A binder for this site on the SprT-like domain-containing protein from an Armatimonadota bacterium has to satisfy several kinds of chemistry at once. The surface combines strand backbone available for hydrogen bonding, patches of aliphatic and aromatic side chains, and a scattering of positively charged arginines. All structures and binding outcomes described here were predicted by computation, and none was measured in an assay.

Target sequence: MLSDDPNSPSEKKLTETEQKALTDALLLEVMRDFPIPTAPKIVWKNLRVSAGLALYLENEIRLSKRILDTEDKVRETFLHEYAHLLAFARHGRAGAGHGKPWKDAMRELGLDPQVRHRYAVERNEKRQQVLYVCKRCGLEFVRGRRFPRGRRVMHVSCGGLLKLVGLKRKDL

Starting binder sequence: MEEKLRILRGYLRELIRLFGMPIDLAEIDEETGEINVYSTYGDEIISRAPSVEEFIRIADRLIEEKRREQ

Co-folded model of the target and the binder:
């Protein structure tokens, strides 16, 4: 009688060696099919809040070894961050953020851009609506979370500092 | 802190000019000096450095390399 495989890769906790091997292989795959002019660096760190970051200046995908402990988490997060760098490479500044260029890149990579099944820490942080305003020019910024305490936040374009104006939280 | 912000802004504006970087906001942790740089939507980190000094070192290198490309 056939038995189910008890060691599904998606449920297995990865070692650091396995994390590295998985993303090295993923990078080769996506660079072949969806190239970026210069291959991004993959950097694993002990990030506590973010599962991953697409660092445009560094041309780097930074990943949390403590959060991304299964194959599914690693694959989804890596491809999400790659989509950011890919959209920027294709469209420059217009490709930054979560707009259409990023959504198109996500779909090409096989991800649903509407799904927020990020890991619990990141998901909870994105449920609130926070309004900041630049004290110099009055431009408004809506964010999914507050900046941490003790931070000075500058509007780079005009040089003004941001001030928190409002906080909205959706009902559960 | 004002001087650090002024210096940081100068480099960030040059990175926008030379590379088209999608920079909107920058934050400095007043106690640690950690820098986070944010894109158009303001909640996507696109660069992170442990200090203004480290950010400047990275930015200077990139700017100098870009200028040498012509």
């Amino acid at each position: 009688m056939l038995s189910d495989d008890p060691n599904s890769p998606s449920e297995k906790k990865l070692t650091e060696t396995e994390q590295k091997a998985l993303t090295d292989a993923l990078l080769l795959e996506v660079m072949r099919d969806f190239p970026i002019p210069t291959a991004p660096k993959i950097v694993w760190k002990n990030l506590r809040v973010s599962a991953g970051l697409a660092l445009y200046l560094e041309n780097e995908i930074r990943l949390s070894k403590r959060i991304l402990d299964t194959e599914d988490k690693v694959r989804e997060t890596f491809l999400h961050e790659y989509a950011h760098l890919l959209a920027f490479a294709r469209h420059g500044r217009a490709g930054a953020g979560h707009g259409k260029p990023w959504k198109d890149a996500m779909r090409e990579l096989g991800l649903d851009p509407q799904v927020r099944h990020r890991y619990a820490v990141e998901r909870n942080e994105k449920r609130q609506q926070v309004l900041y305003v630049c004290k110099r020019c009055g431009l408004e910024f809506v964010r999914g979370r507050r900046f941490p305490r003790g931070r000075r936040v500058m509007h780079v374009s005009c040089g003004g500092l941001l001030k928190l104006v409002g906080l909205k939280r959706k009902d559960l | 802190m004002e001087e650090k912000l002024r210096i940081l802004r100068g480099y960030l504006r040059e990175l926008i000019r030379l590379f088209g970087m999608p920079i909107d906001l920058a934050e400095i942790d007043e106690e640690t000096g950690e820098i986070n740089v944010y894109s158009t939507y303001g909640d996507e980190i696109i660069s992170r450095a442990p200090s203004v000094e480290e950010f400047i070192r990275i930015a200077d290198r990139l700017i100098e390399e870009k200028r040498r490309e012509q």

The starting design was a 70-residue minibinder with two helices and three strands. Its first strand paired with the target's backbone from R152 to V156, while its third strand and parts of both helices lay around the target's Y56 and L57. Each trial made one mutation in the incumbent, the best design up to that point.

## Trial 1: position 34

Carrying E to I at position 34, the binder was unchanged in predicted binding relative to the incumbent. E34, on the second strand, had formed a salt bridge with the target's R151, whereas isoleucine found no lasting contact. The binder's E27 and D29 also paired with that arginine, which probably made this bridge dispensable. The starting design remained the incumbent.

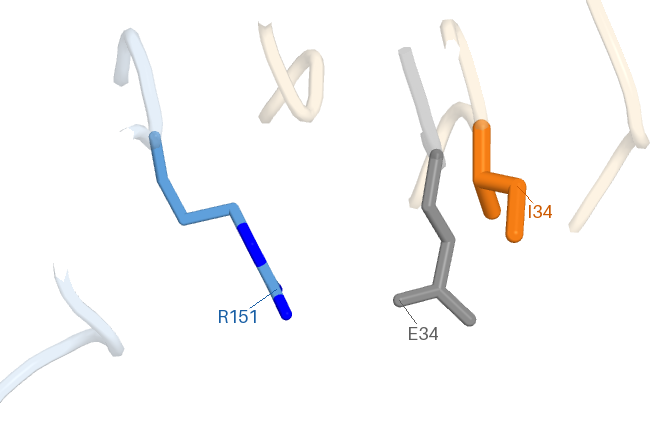
E to I at position 34 beside the target's R151, with the old side chain in gray, the new one in orange and the target in blue. Only one of the repeated predictions is pictured each time, with dashes for its possible hydrogen bonds; the text goes by what most predictions agree on, which may be fewer bonds.

## Trial 2: position 21

In this binder, M to L at position 21 did not alter predicted binding. M21 sat in the loop before the first strand, resting on the target's Y56 and L57 and hydrogen bonding through its backbone to the target's R93. Leucine lost that bond but kept the nonpolar contacts and added the target's F88. Either hydrophobic side chain seemed to suit the patch, and methionine stayed.

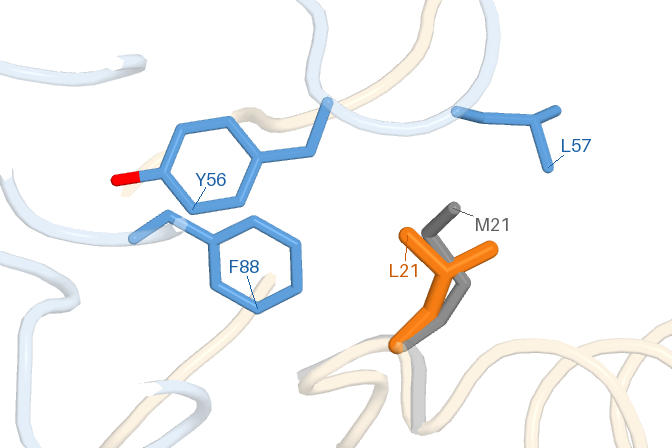
M to L at position 21, with the target's Y56, L57 and F88.

## Trial 3: position 42

The call for G to N at position 42 was that computed binding stayed flat. The backbone of this loop glycine had hydrogen bonded to the target's R143, but asparagine made no persistent contact. The binder's R48 and F55 also lost their contacts with the target's E58 and L57, respectively. The contacts did not explain why these losses cost so little. Glycine was retained.

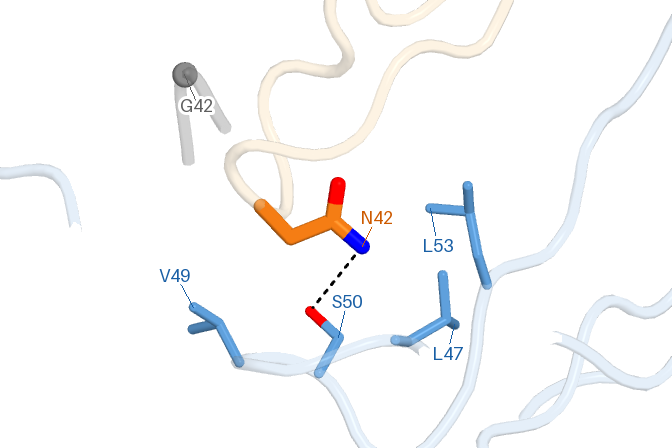
G to N at position 42, with the old binder laid onto the new pose and the target's L47, V49, S50 and L53 drawn.

## Trial 4: position 25

The takeaway for L to S at position 25 was that predicted binding deteriorated. From the first strand, L25 had nestled among the target's F141, V153, H155 and L162. Serine only grazed that area, and the salt bridge from the binder's E30 to the target's R152 also disappeared. A small polar side chain probably left this largely hydrophobic pocket underfilled. The mutation was discarded.

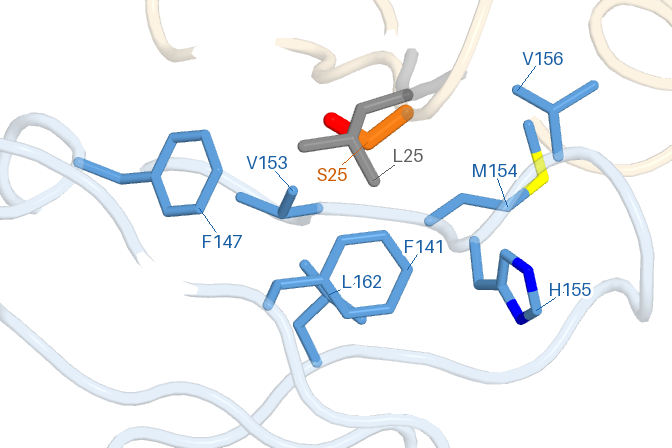
L to S at position 25, among target residues including F141, V153, H155 and L162.

## Trial 5: position 12

With L to K at position 12 in place, the binder was predicted to underperform the incumbent. L12, on the first helix, had leaned against the target's V156. Lysine merely brushed the target's S157, and the binder's R9 lost its hydrogen bond to that serine's backbone. Putting a charge where a leucine had covered a valine was the likely cost, and L12 was kept.

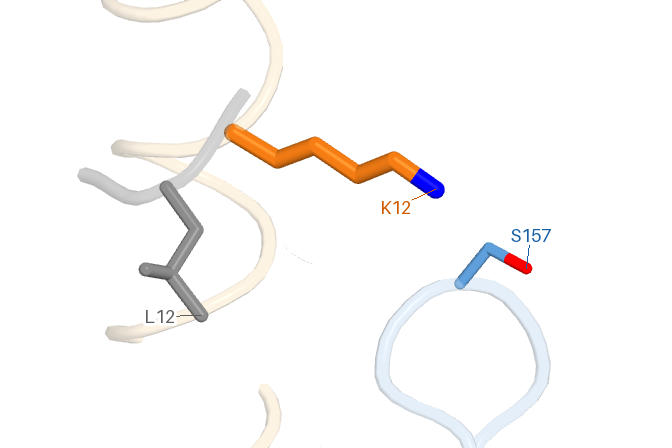
L to K at position 12, with the old binder laid onto the new pose and the target's S157 drawn.

## Trial 6: position 46

Carrying I to A at position 46, the binder was about level with the incumbent in modelled binding. I46, on the third strand, had lain against the target's Y56 and shared a backbone hydrogen bond with it. Alanine made only glancing contact with the target's A54, L55 and Y56. In contrast to position 25, a bulky side chain did not appear essential here. The incumbent stood.

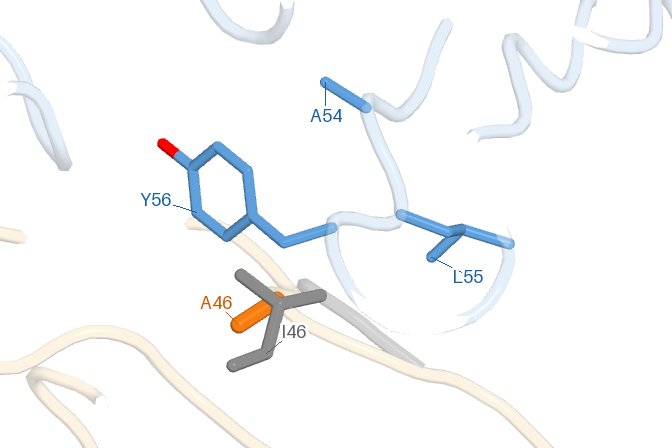
I to A at position 46, with the target's A54, L55 and Y56.

## Trial 7: position 42

G to D at position 42 made no appreciable difference to this binder's predicted binding. Like asparagine, aspartate gave up the backbone hydrogen bond to the target's R143 and settled on no other partner. Its negative charge did not produce a salt bridge with the arginine. Both replacements suggested that little depended on this loop contact, and glycine again stayed.

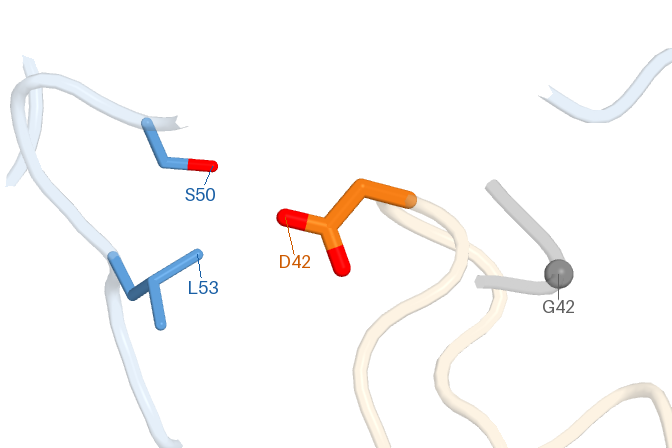
G to D at position 42, with the old binder laid onto the new pose and the target's S50 and L53 drawn.

## Trial 8: position 12

For P in place of L at position 12, the call was that predicted binding went down. Proline lost the contact with the target's V156 and gained no stable substitute, while the binder's R9 lost its hydrogen bond to the V156 backbone. Proline lacks an amide hydrogen and may also have strained the helix. Lysine suits helices well and had fared worse than leucine too, so the lost cover over V156 was the likelier common cause. The mutation was not kept.

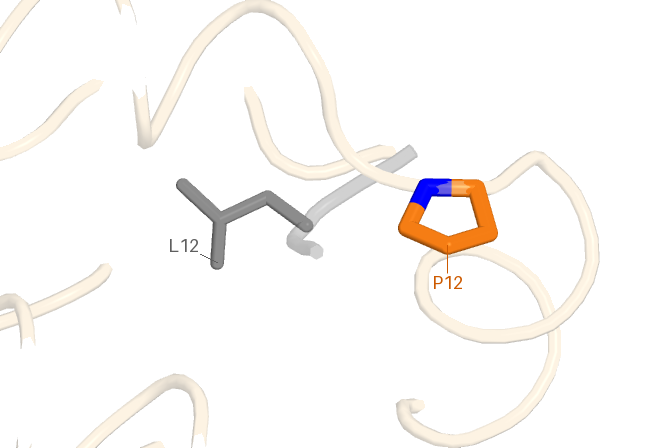
L to P at position 12, with the old binder laid onto the new pose and no target residue near enough to draw.

## Trial 9: position 38

After Y to Q at position 38, predicted binding held steady. Y38, on the second strand, had rested against the target's F147. Glutamine instead hydrogen bonded to the target's R143, while the binder's D43 lost its contacts with R143 and G144 and its T40 reached the target's F141. The gains and losses may have roughly cancelled. Tyrosine was retained.

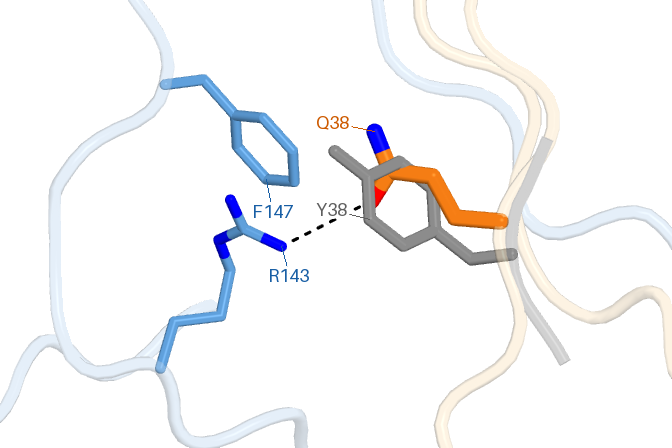
Y to Q at position 38, with the target's R143 and F147.

## Trial 10: position 48

With R to E at position 48, the binder was predicted to outperform the incumbent. R48, on the third strand, had engaged the target only through a backbone hydrogen bond to E58. Glutamate kept that bond, lay against the target's R62 and formed a salt bridge with it. Reversing the charge plausibly turned an unfavorable neighbor of that arginine into a partner.

A hydrogen bond from the binder's E44 to the target's H84 disappeared, but it had also vanished in neutral and unfavorable trials, so it said little about the outcome. The E48 design became the incumbent.

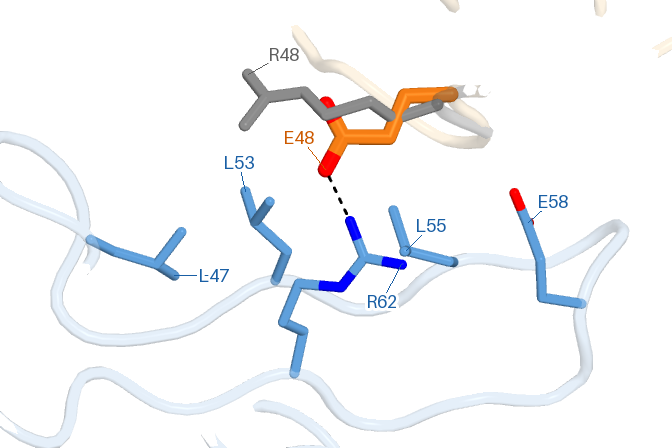
R to E at position 48, with target residues including L55, E58 and R62.

## Trial 11: position 26

Carrying A to L at position 26, the binder was improved in computed binding over the incumbent. A26, on the first strand, had paired with the backbone of the target's M154. Leucine preserved the pairing and added side-chain contact with the same methionine, and the binder's I28 came to rest on the target's R152. The larger side chain probably buried nonpolar surface that alanine could not reach. L26 was carried forward with E48.

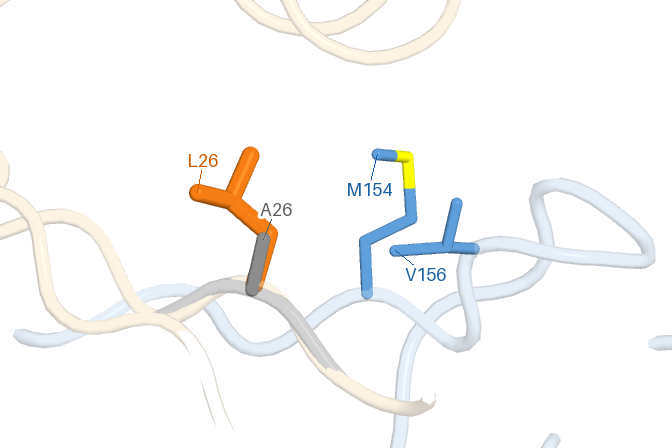
A to L at position 26, with the target's M154 and V156.

## Trial 12: position 24

In this binder, D to Q at position 24 reduced predicted binding. D24, at the start of the first strand, had combined a salt bridge to the target's R93 with backbone pairing to the target's V156. Glutamine kept the pairing and touched the target's F141, but a neutral amide could not form the bridge. Unlike R151, R93 had shown no other acidic partner, which may be why this charge mattered more than that of the binder's E34. Aspartate stayed.

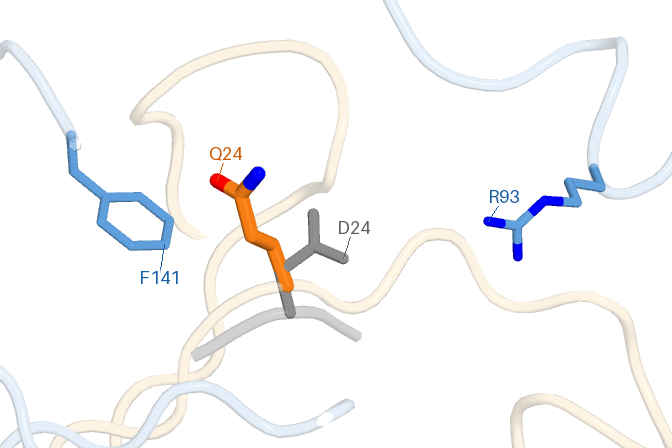
D to Q at position 24, with the target's R93 and F141.

## Trial 13: position 30

The call for E to S at position 30 was no real change in expected binding. E30, in the loop after the first strand, had paired with the backbone of the target's G150 and formed a salt bridge with the target's R152. Serine lost the arginine contact but kept the pairing and added a side-chain hydrogen bond to the G150 backbone, which may have compensated. The incumbent kept E30.

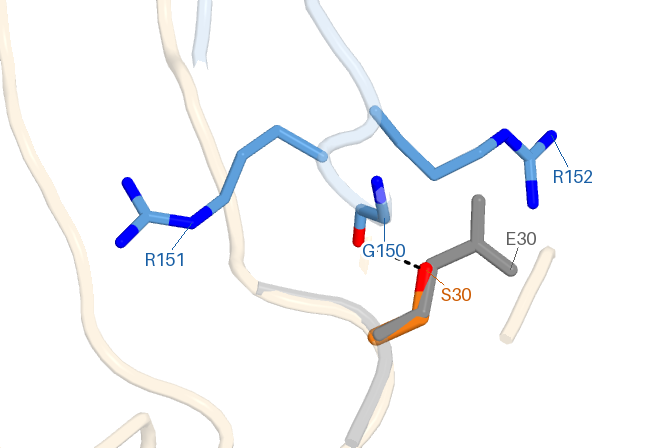
E to S at position 30, with the target's G150, R151 and R152.

## Trial 14: position 58

The takeaway for I to L at position 58 was that predicted binding improved. The binder's I58, on the second helix, had touched the target's L57 in the starting design but had no consistent contact in the incumbent. Leucine reached both L57 and E58 of the target, and the binder's I46 gained a backbone hydrogen bond with L57. The two side chains are isomers, so shape was the likely explanation: leucine branches farther from the backbone and also sits more comfortably in a helix. L58 joined L26 and E48 in the incumbent.

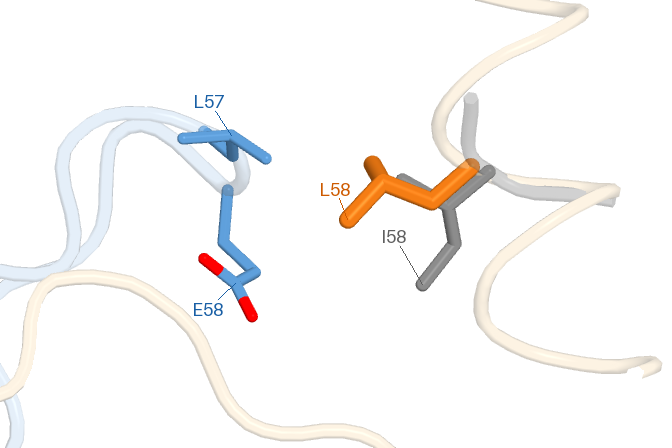
I to L at position 58, with the target's L57 and E58.

## Trial 15: position 21

With M to E at position 21 in place, the binder was predicted to fall short of the incumbent. Methionine by then touched the target's Y56, L57 and F88. Glutamate lost Y56 and the backbone hydrogen bond to the target's R93, and the binder's D24 lost its salt bridge to R93 as well. Leucine had earlier shed the same hydrogen bond without penalty, so the likelier causes were a charge in a hydrophobic patch and the broken bridge. The mutation was dropped.

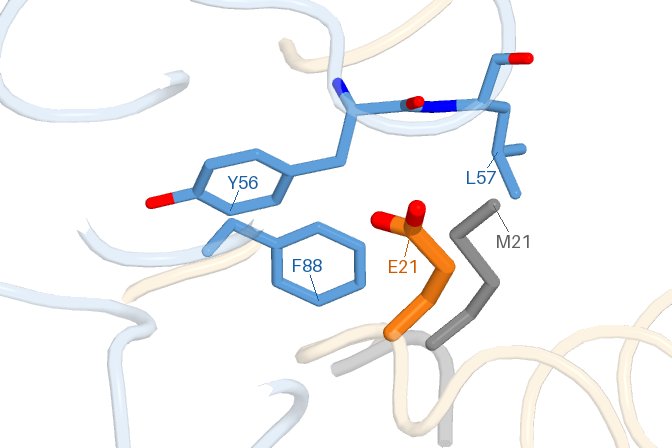
M to E at position 21, with the target's Y56, L57 and F88.

## Trial 16: position 55

Carrying F to Y at position 55, the binder was severely impaired in predicted binding relative to the incumbent. Both rings, projecting from the second helix, touched the target's L57. With tyrosine, however, the binder's I46 lost its backbone bond to L57, its S47 lost a hydrogen bond to the target's E58, and its P22 lost contact with the target's R93. The added hydroxyl may have crowded a tight nonpolar space and displaced the third strand, though the contacts did not fully explain so large a drop. Phenylalanine was retained.

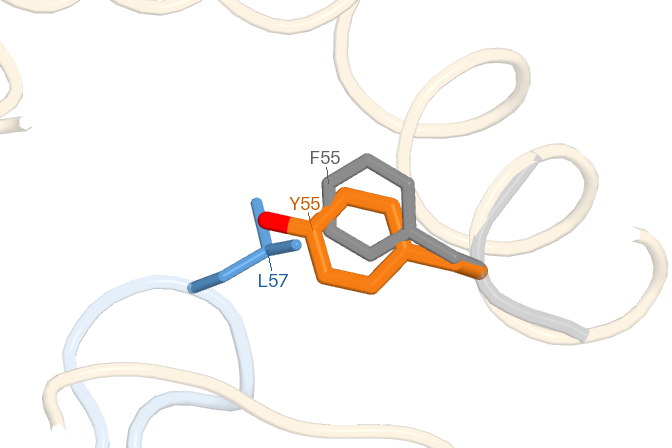
F to Y at position 55, with the target's L57.

## The resulting design

The best design came from trial 14 and combined R to E at position 48, A to L at position 26 and I to L at position 58. It was predicted to bind far better than the starting design, with a confidently modelled interface.

Final binder sequence: MEEKLRILRGYLRELIRLFGMPIDLLEIDEETGEINVYSTYGDEIISEAPSVEEFIRLADRLIEEKRREQ

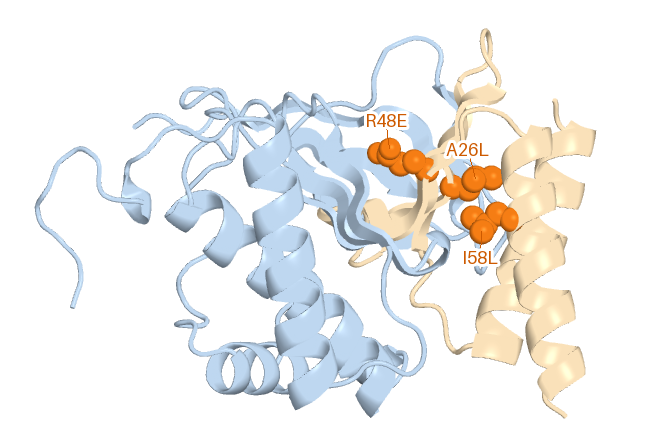
The final complex, with the target in pale blue, the binder in pale orange and the side chains that differ from the start as orange spheres.

## What this target wants

The predictions favored a binder strand, positions 24 to 28, paired with the target's backbone from R152 to V156 and reinforced by hydrophobic side chains. Binder L25 filled the pocket at the target's F141, V153, H155 and L162, L26 covered the target's M154, and L12 covered its V156. Around the target's Y56 and L57, they favored methionine or leucine at binder position 21, phenylalanine at 55 and leucine at 58.

Acidic side chains were favored at binder position 24, facing the target's R93, and at 48, facing its R62. Binder positions 30, 34, 38, 42 and 46 tolerated the single replacements tried, without predicted gain. The changes to avoid, by these predictions, were a small polar residue at 25, lysine or proline at 12, glutamate at 21, loss of the charge at 24 and, above all, tyrosine at 55.